The binder, an antibody Fv, covered a surface of loops, helices and a short strand on YckC, a putative RDD family membrane protein from Planococcus. All structures and binding outcomes here were predicted, and none was measured.

Target sequence: MNELTKKRLKAMLIDMAVSSAVSAALEPLVKKKVKTGFVPNVIMPSVVLWGLEAAEIGLAGQTLGQKAMGIKIVTADGGKPTTAQLLKRAMHRDSLSSMSYLKDRKSFEGNGGAVFPHDRYAGTLVKKL

Starting Fv: VH: QVQLVQSGAEVKKPGESVKVSCKASGYTFTDYTMHWVRQAPGQGLEWMGWIYVKDGTTQYNEKFKGRVTITADKSTSTAYMELSSLRSEDTAVYYCARPSYGLRYWGQGTTVTVSS VL: DIQMTQSPSSLSASVGDRVTITCKASQNIDDRLAWYQQKPGKAPKLLISSASTLQSGVPSRFSGSGSGTDFTLTISSLQPEDFATYFCQQYYTLNPTFGQGTKVEIK

Folding the sequences together gives this model.
Amino acid sequence: MNELTKKRLKAMLIDMAVSSAVSAALEPLVKKKVKTGFVPNVIMPSVVLWGLEAAEIGLAGQTLGQKAMGIKIVTADGGKPTTAQLLKRAMHRDSLSSMSYLKDRKSFEGNGGAVFPHDRYAGTLVKKL
Amino acid sequence: QVQLVQSGAEVKKPGESVKVSCKASGYTFTDYTMHWVRQAPGQGLEWMGWIYVKDGTTQYNEKFKGRVTITADKSTSTAYMELSSLRSEDTAVYYCARPSYGLRYWGQGTTVTVSS
Amino acid sequence: DIQMTQSPSSLSASVGDRVTITCKASQNIDDRLAWYQQKPGKAPKLLISSASTLQSGVPSRFSGSGSGTDFTLTISSLQPEDFATYFCQQYYTLNPTFGQGTKVEIK
Repeated sequence: MNELTKKRLKAMLIDMAVSSAVSAALEPLVKKKVKTGFVPNVIMPSVVLWGLEAAEIGLAGQTLGQKAMGIKIVTADGGKPTTAQLLKRAMHRDSLSSMSYLKDRKSFEGNGGAVFPHDRYAGTLVKKL
Repeated sequence: QVQLVQSGAEVKKPGESVKVSCKASGYTFTDYTMHWVRQAPGQGLEWMGWIYVKDGTTQYNEKFKGRVTITADKSTSTAYMELSSLRSEDTAVYYCARPSYGLRYWGQGTTVTVSS
Repeated sequence: DIQMTQSPSSLSASVGDRVTITCKASQNIDDRLAWYQQKPGKAPKLLISSASTLQSGVPSRFSGSGSGTDFTLTISSLQPEDFATYFCQQYYTLNPTFGQGTKVEIK
């Protein structure tokens, strides 16, 4: 596994930990309004994860995990991705990209780990700072 | 101030290769991508590819796949574009460009003429 | 690849005229669109990024608008130095593409 892929994985783990903490803090409020466990246990964690990623990148240019690992998501011109691009990227990552990695790790990492399948789908790349 | 200075004009025959250089100054060369764009006489702009200098990641226009190679030399802050198996329709001005929310900085252009 | 189609291909205008150039993307590109000006024998110059963000040193008579698939460059009062060719470019995907260009000529 190349260095950039390791940094991307570590950043994702940090971001998942942050997202989990936020979800746990919000769970009591959601459970007061929704009586089933499906919304607070399945839907809300996904919304929190994707929403935090989009908000952090939109406001600060990086997630907390990305900042800690010295990486950044950019478009081909070096600019900031749109909210729509970030959501497309996240949905692909959390569904289809995991399957691609298990099938063929070499294809998934591509040239140096800058462009994963979810990056290609969304029109983004990850650069090392 | 950012400056991109390209190598001089080239005259080539069909079947040969050309390698155009682009020397960058005024910024941290490894922090940005470098794009290559060409323009045939009287025609529009055509994107050829880019390289992210820090890790060597490249992306190419499929039209040129197999014929174009984009590289960079960190020690001299110089990017290169090599186009092989030249044809007369490859006669064009070739530009390097560095993005900053769009392609903000451009080299002066390198004229490549392919004739028999 | 995303195809960018500019209209018109050329136009003739007088100094002081309002000029409008359009650019249509074959699919949604959000606001990831740039406009360039190019004069004969020179490299292109970036005028506008992100569909509407005017670059430093570009006169305020230039403006851009649009999102999604339909974009517009407007020159509110054409000046002698504005006679040039204008290009749009999408950078929504990892394979940026240019429009074919619009030549603005003296009437």

Numbering runs sequentially along each chain rather than following an antibody scheme.

## Design 1: heavy-chain 52 and 59

The heavy chain received Tyr52His and Gln59Glu. Tyr52 had rested against target Lys127 and hydrogen-bonded to the target Lys128 backbone, while Gln59 had no consistent contact. The variant was predicted to bind more loosely than the starting design. It could not be placed reliably, so neither mutation could be singled out.

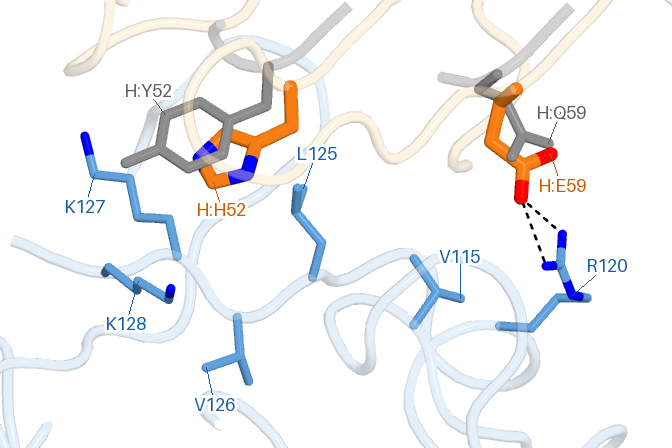
Heavy-chain Tyr52His and Gln59Glu, with old side chains gray, new ones orange and target residues, including Val115, Lys127 and Lys128, blue. Here and below, any dashes link polar atoms that lie close in one sampled model; a bond that most other predictions lack is treated as absent in the text.

## Design 2: heavy-chain 102

Heavy-chain Gly102Phe replaced a CDR-H3 glycine whose backbone hydrogen-bonded to target Asp77. With this mutation, the predicted complex was far weaker, and no dependable structure emerged. The loop may lack room for a ring, or need a backbone shape that glycine adopts easily.

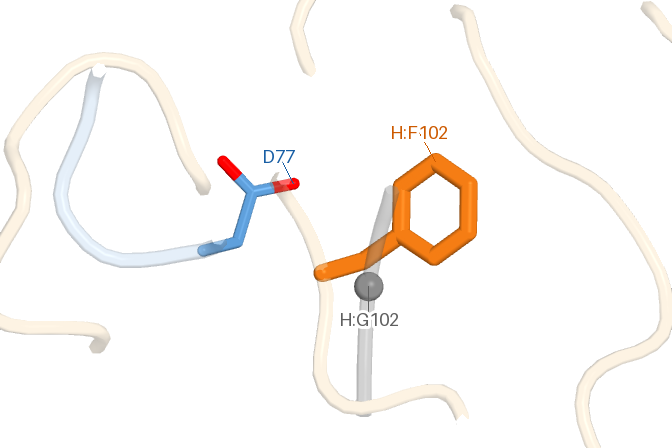
Heavy-chain Gly102Phe, overlaid on the earlier pose beside target Asp77.

## Design 3: asparagine at light-chain 92

Light-chain Tyr92Asn changed a residue that lay against target Gln85, hydrogen-bonded to it through the backbone, and also bonded to target Lys88. Carrying asparagine, the binder was greatly impaired in predicted binding. Its placement was uncertain, but a small polar side chain plausibly covered too little of this helix.

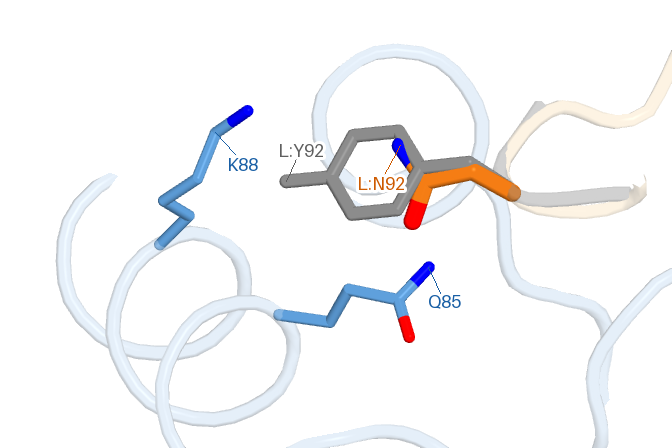
Light-chain Tyr92Asn, overlaid on the earlier pose near target Gln85 and Lys88.

## Design 4: tryptophan at light-chain 92

Light-chain Tyr92Trp enlarged the same tyrosine beside target Gln85 and Lys88. Compared with the best design so far, still the starting one, its computed binding was worse. There was no trustworthy pose to explain why, though a larger aromatic surface was apparently no substitute for tyrosine.

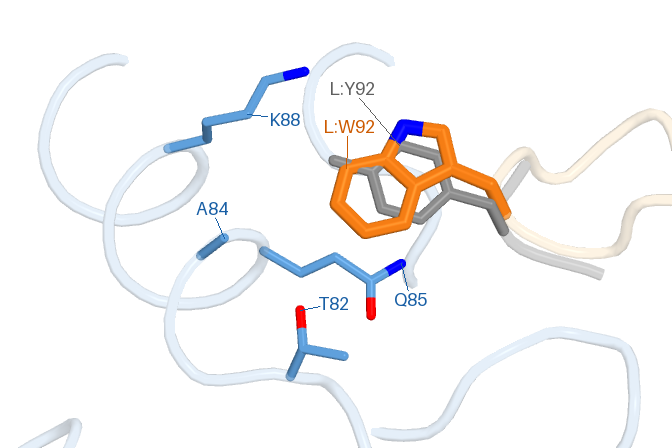
Light-chain Tyr92Trp with target Thr82, Ala84, Gln85 and Lys88.

## Design 5: heavy-chain 50

Heavy-chain Trp50Arg removed a ring that sat against target Leu125. In this variant, the predicted association was far weaker than in the best design so far. The geometry was unresolved, but a flexible, charged side chain probably made a poor partner for the nonpolar leucine.

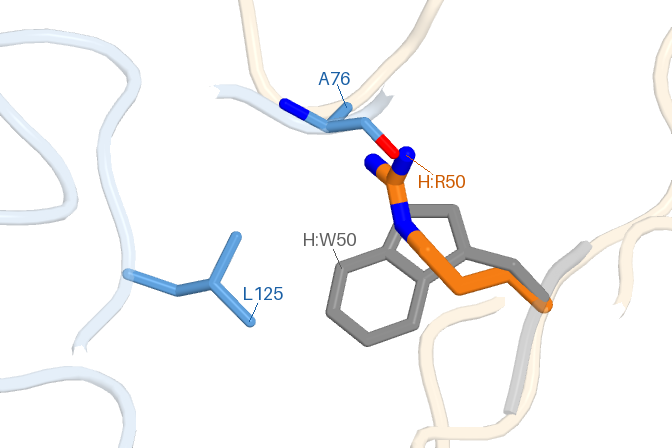
Heavy-chain Trp50Arg, overlaid on the earlier pose near target Ala76 and Leu125.

## Design 6: heavy-chain 99 and light-chain 94

Heavy-chain Pro99Ser came with light-chain Leu94Ile. The proline had touched target Asp77, and the leucine target Val115, Gly123 and Thr124. Predicted binding was about on par with the starting design, which was retained.

Serine still met target Asp77, while isoleucine touched target Ala76, Val115 and Leu125. Hydrogen bonds elsewhere were both gained and lost, so the changes may have offset one another.

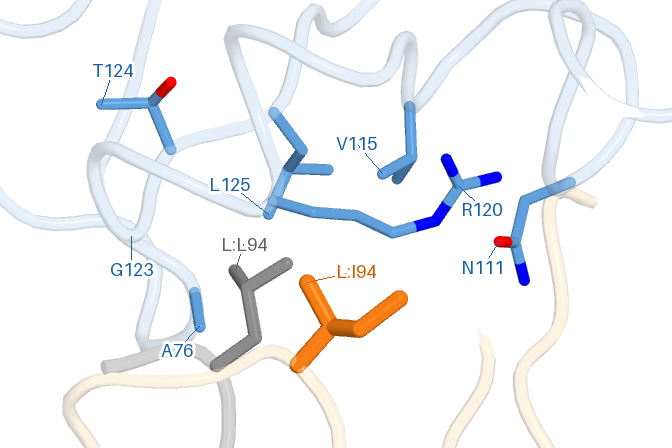
Light-chain Leu94Ile among target Ala76, Val115, Gly123, Thr124 and Leu125.

## Design 7: heavy-chain 55

Heavy-chain Asp55Gln lengthened a CDR-H2 residue that only grazed target Leu4 and Ala114. When it was introduced, the modelled complex was tighter, and this became the best design so far.

Glutamine hydrogen-bonded to the backbone of target Val126 and Lys128. Its longer reach and its amide, which can both donate and accept hydrogen bonds, probably suited this strand better than a short carboxylate. Heavy-chain Thr33 and Trp50 also gained contacts with target Ala76.

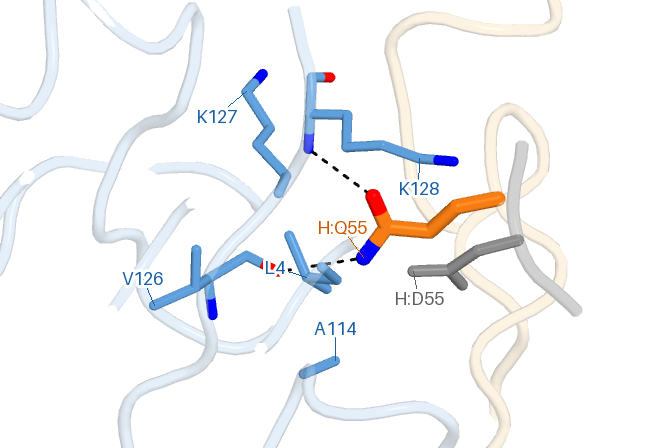
Heavy-chain Asp55Gln with target Leu4, Ala114 and Val126 through Lys128.

## Design 8: heavy-chain 35 and 54, light-chain 32

Heavy-chain His35Tyr and Lys54Asp accompanied light-chain Arg32Glu. The histidine had brushed target Ala76, and the lysine target Lys128 and Leu129. The arginine had hydrogen-bonded to the target Lys80 backbone and leaned on target Thr82. With these mutations, the binder was expected to be severely impaired relative to the best design so far.

No reliable pose was found. Glutamate cannot replace arginine as a hydrogen-bond donor, but either heavy-chain mutation could also have contributed.

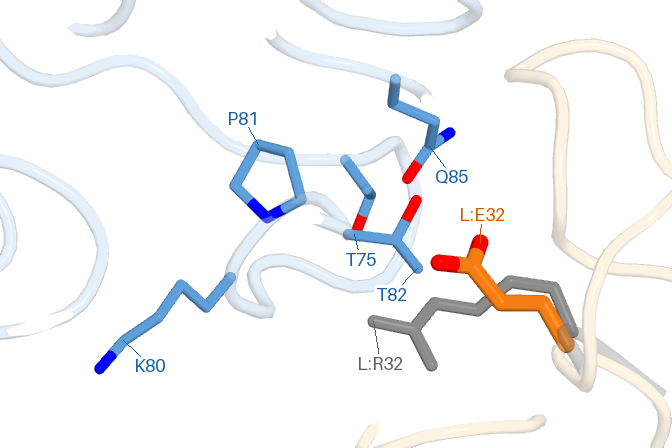
Light-chain Arg32Glu, overlaid on the earlier pose near target Lys80, Pro81 and Thr82.

## Design 9: heavy-chain 54, 57 and 101

The heavy chain received Lys54Glu, Thr57Ile and Tyr101Gly. The lysine had skimmed target Lys128 and Leu129, the threonine had rested on target Asn111 and Ala114, and the tyrosine had just reached target Asp77. Against the best design so far, predicted binding was judged worse.

Isoleucine and glycine kept their predecessors' contacts, while glutamate had no steady partner. Heavy-chain Gln55 and light-chain Arg32 lost their hydrogen bonds to the target backbone, which may explain the decline, although no single mutation could be blamed.

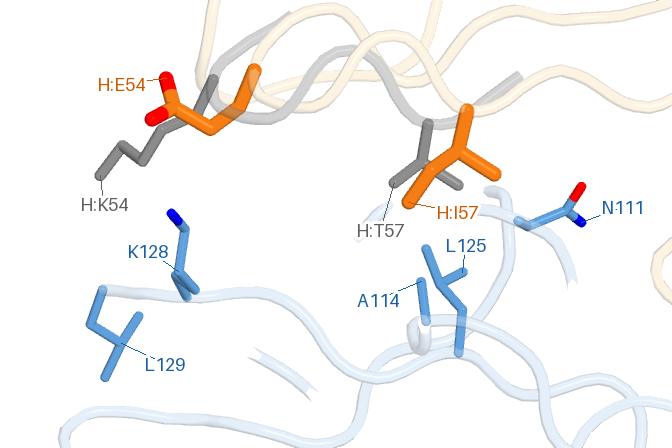
Heavy-chain Thr57Ile and Lys54Glu with target Asn111, Ala114, Lys128 and Leu129.

## Design 10: heavy-chain 50 and light-chain 31

Heavy-chain Trp50Phe was paired with light-chain Asp31Leu. The tryptophan had covered target Ala76 and Leu125, and the aspartate had grazed target Thr82. The modelled hold on the target was weaker than in the best design so far.

Phenylalanine kept the same partners, leucine made no lasting contact, and heavy-chain Thr33 lost its hydrogen bond to target Ala76. The smaller ring may have filled the site less well, though its effect was not isolated.

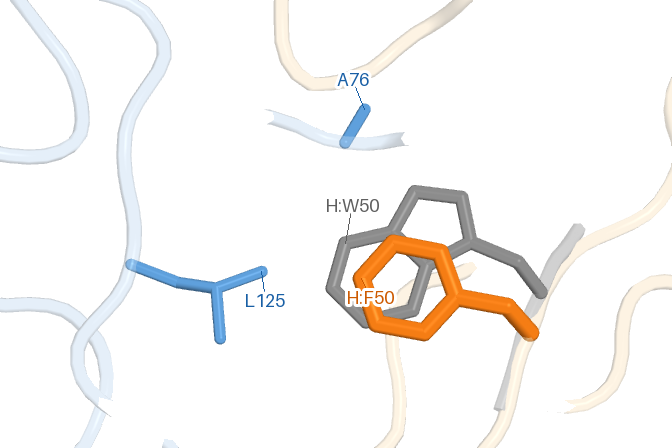
Heavy-chain Trp50Phe with target Ala76 and Leu125.

## Design 11: heavy-chain 52 and 57, light-chain 53

Heavy-chain Tyr52Leu and Thr57Val came with light-chain Thr53Ser. The tyrosine had touched target Lys127, and heavy-chain Thr57 target Asn111 and Ala114. The light-chain threonine had no regular partner. Binding was predicted to roughly match the best design so far, and the mutations were not kept.

Leucine lay against target Leu125 and Lys127, valine retained only target Ala114, and serine stayed unengaged. An aliphatic side chain thus seemed able to stand in for the ring.

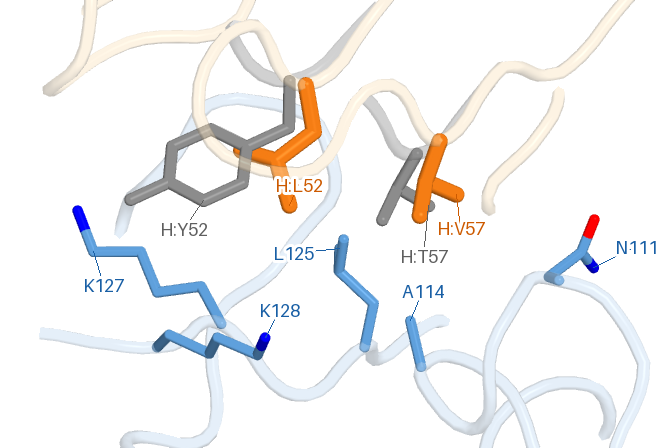
Heavy-chain Thr57Val and Tyr52Leu with target Asn111, Ala114, Leu125 and Lys127.

## Design 12: heavy-chain 52 and 58

Heavy-chain Tyr52Leu was next combined with heavy-chain Thr58Lys. The tyrosine had rested on target Lys127, and the threonine backbone had hydrogen-bonded to target Asn111. With both introduced, the predicted complex was tighter, and they were carried forward.

Leucine kept the contact with target Lys127, plausibly along its hydrocarbon stem, while the new lysine had no stable contact. The backbones of heavy-chain Asp31 and Tyr101 gained hydrogen bonds to target Lys127 and Asp77, respectively. The benefit may have been indirect, and neither mutation could be credited alone.

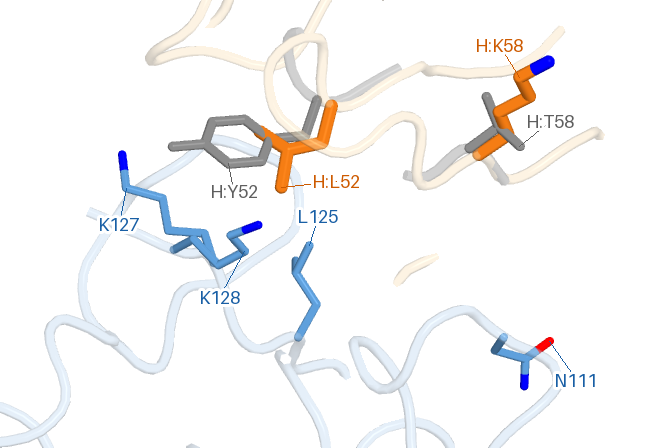
Heavy-chain Tyr52Leu and Thr58Lys with target Asn111, Leu125, Lys127 and Lys128.

## Design 13: heavy-chain 55 and 99

The heavy chain received Gln55Tyr and Pro99His. The glutamine had hydrogen-bonded to the backbone of target Val126 and Lys128, and the proline had sat against target Asp77. Carrying both, the binder was predicted to bind far less well than the best design so far. Its position was uncertain, but losing the amide or crowding the target loop could each have been costly.

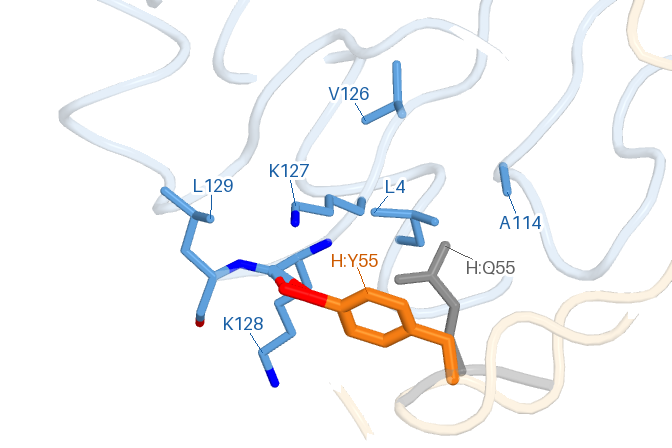
Heavy-chain Gln55Tyr with target Val126 through Leu129.

## Design 14: heavy-chain 54 and 100, light-chain 92

Heavy-chain Lys54Gly and Ser100Ala accompanied light-chain Tyr92Ile. The lysine had touched target Lys128, the serine had grazed target Asp77, and the tyrosine had met target Gln85 through packing and a backbone hydrogen bond. Set against the best design so far, computed binding was judged better, and all three mutations were kept.

Isoleucine preserved both interactions with target Gln85. Given the asparagine and tryptophan results, moderate nonpolar bulk may suit this position. Glycine and alanine made no steady contacts, and heavy-chain Tyr101 and Gly102 lost hydrogen bonds to target Asp77, so the contacts did not explain the gain.

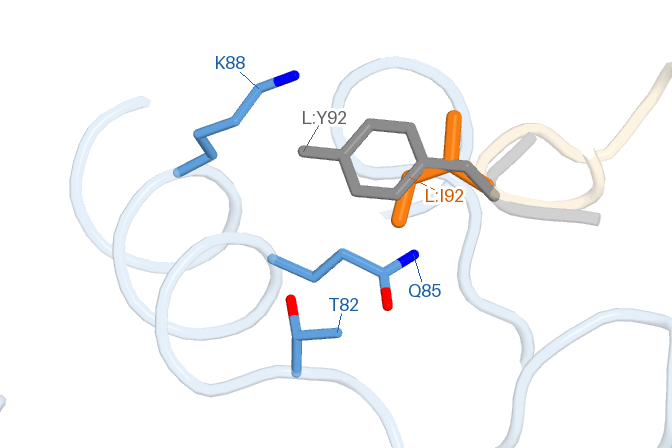
Light-chain Tyr92Ile with target Thr82, Gln85 and Lys88.

## The resulting binder

Design 14 was the overall best, with far better predicted binding than the start and a moderately confident interface. It carried heavy-chain Tyr52Leu, Lys54Gly, Asp55Gln, Thr58Lys and Ser100Ala, plus light-chain Tyr92Ile.

Final Fv: VH: QVQLVQSGAEVKKPGESVKVSCKASGYTFTDYTMHWVRQAPGQGLEWMGWILVGQGTKQYNEKFKGRVTITADKSTSTAYMELSSLRSEDTAVYYCARPAYGLRYWGQGTTVTVSS VL: DIQMTQSPSSLSASVGDRVTITCKASQNIDDRLAWYQQKPGKAPKLLISSASTLQSGVPSRFSGSGSGTDFTLTISSLQPEDFATYFCQQYITLNPTFGQGTKVEIK

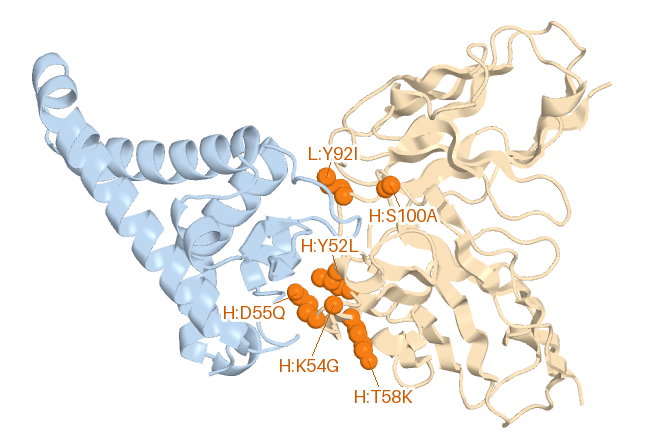
The whole final complex, with the target pale blue, the binder pale orange and side chains that differ from the start as orange spheres.

Along the target's strand, the predictions favored glutamine at heavy-chain 55 for backbone hydrogen bonds, the only gain traced to a single mutation. They also favored tryptophan at heavy-chain 50 against target Ala76 and Leu125, and accepted leucine or tyrosine at heavy-chain 52 against target Lys127. Near target Asp77, they favored compact residues: heavy-chain Gly102, and proline or perhaps serine at heavy-chain 99. The best light chain kept Arg32 bonded to the target Lys80 backbone and nonpolar Leu94 on target Val115, with Ile92 against target Gln85.

The predictions argued against arginine at heavy-chain 50, phenylalanine at heavy-chain 102, and asparagine or tryptophan at light-chain 92. Acidic residues at heavy-chain 54 or light-chain 32, and aromatic rings at heavy-chain 55 or 99, also looked unfavorable, though these were only tried alongside other mutations.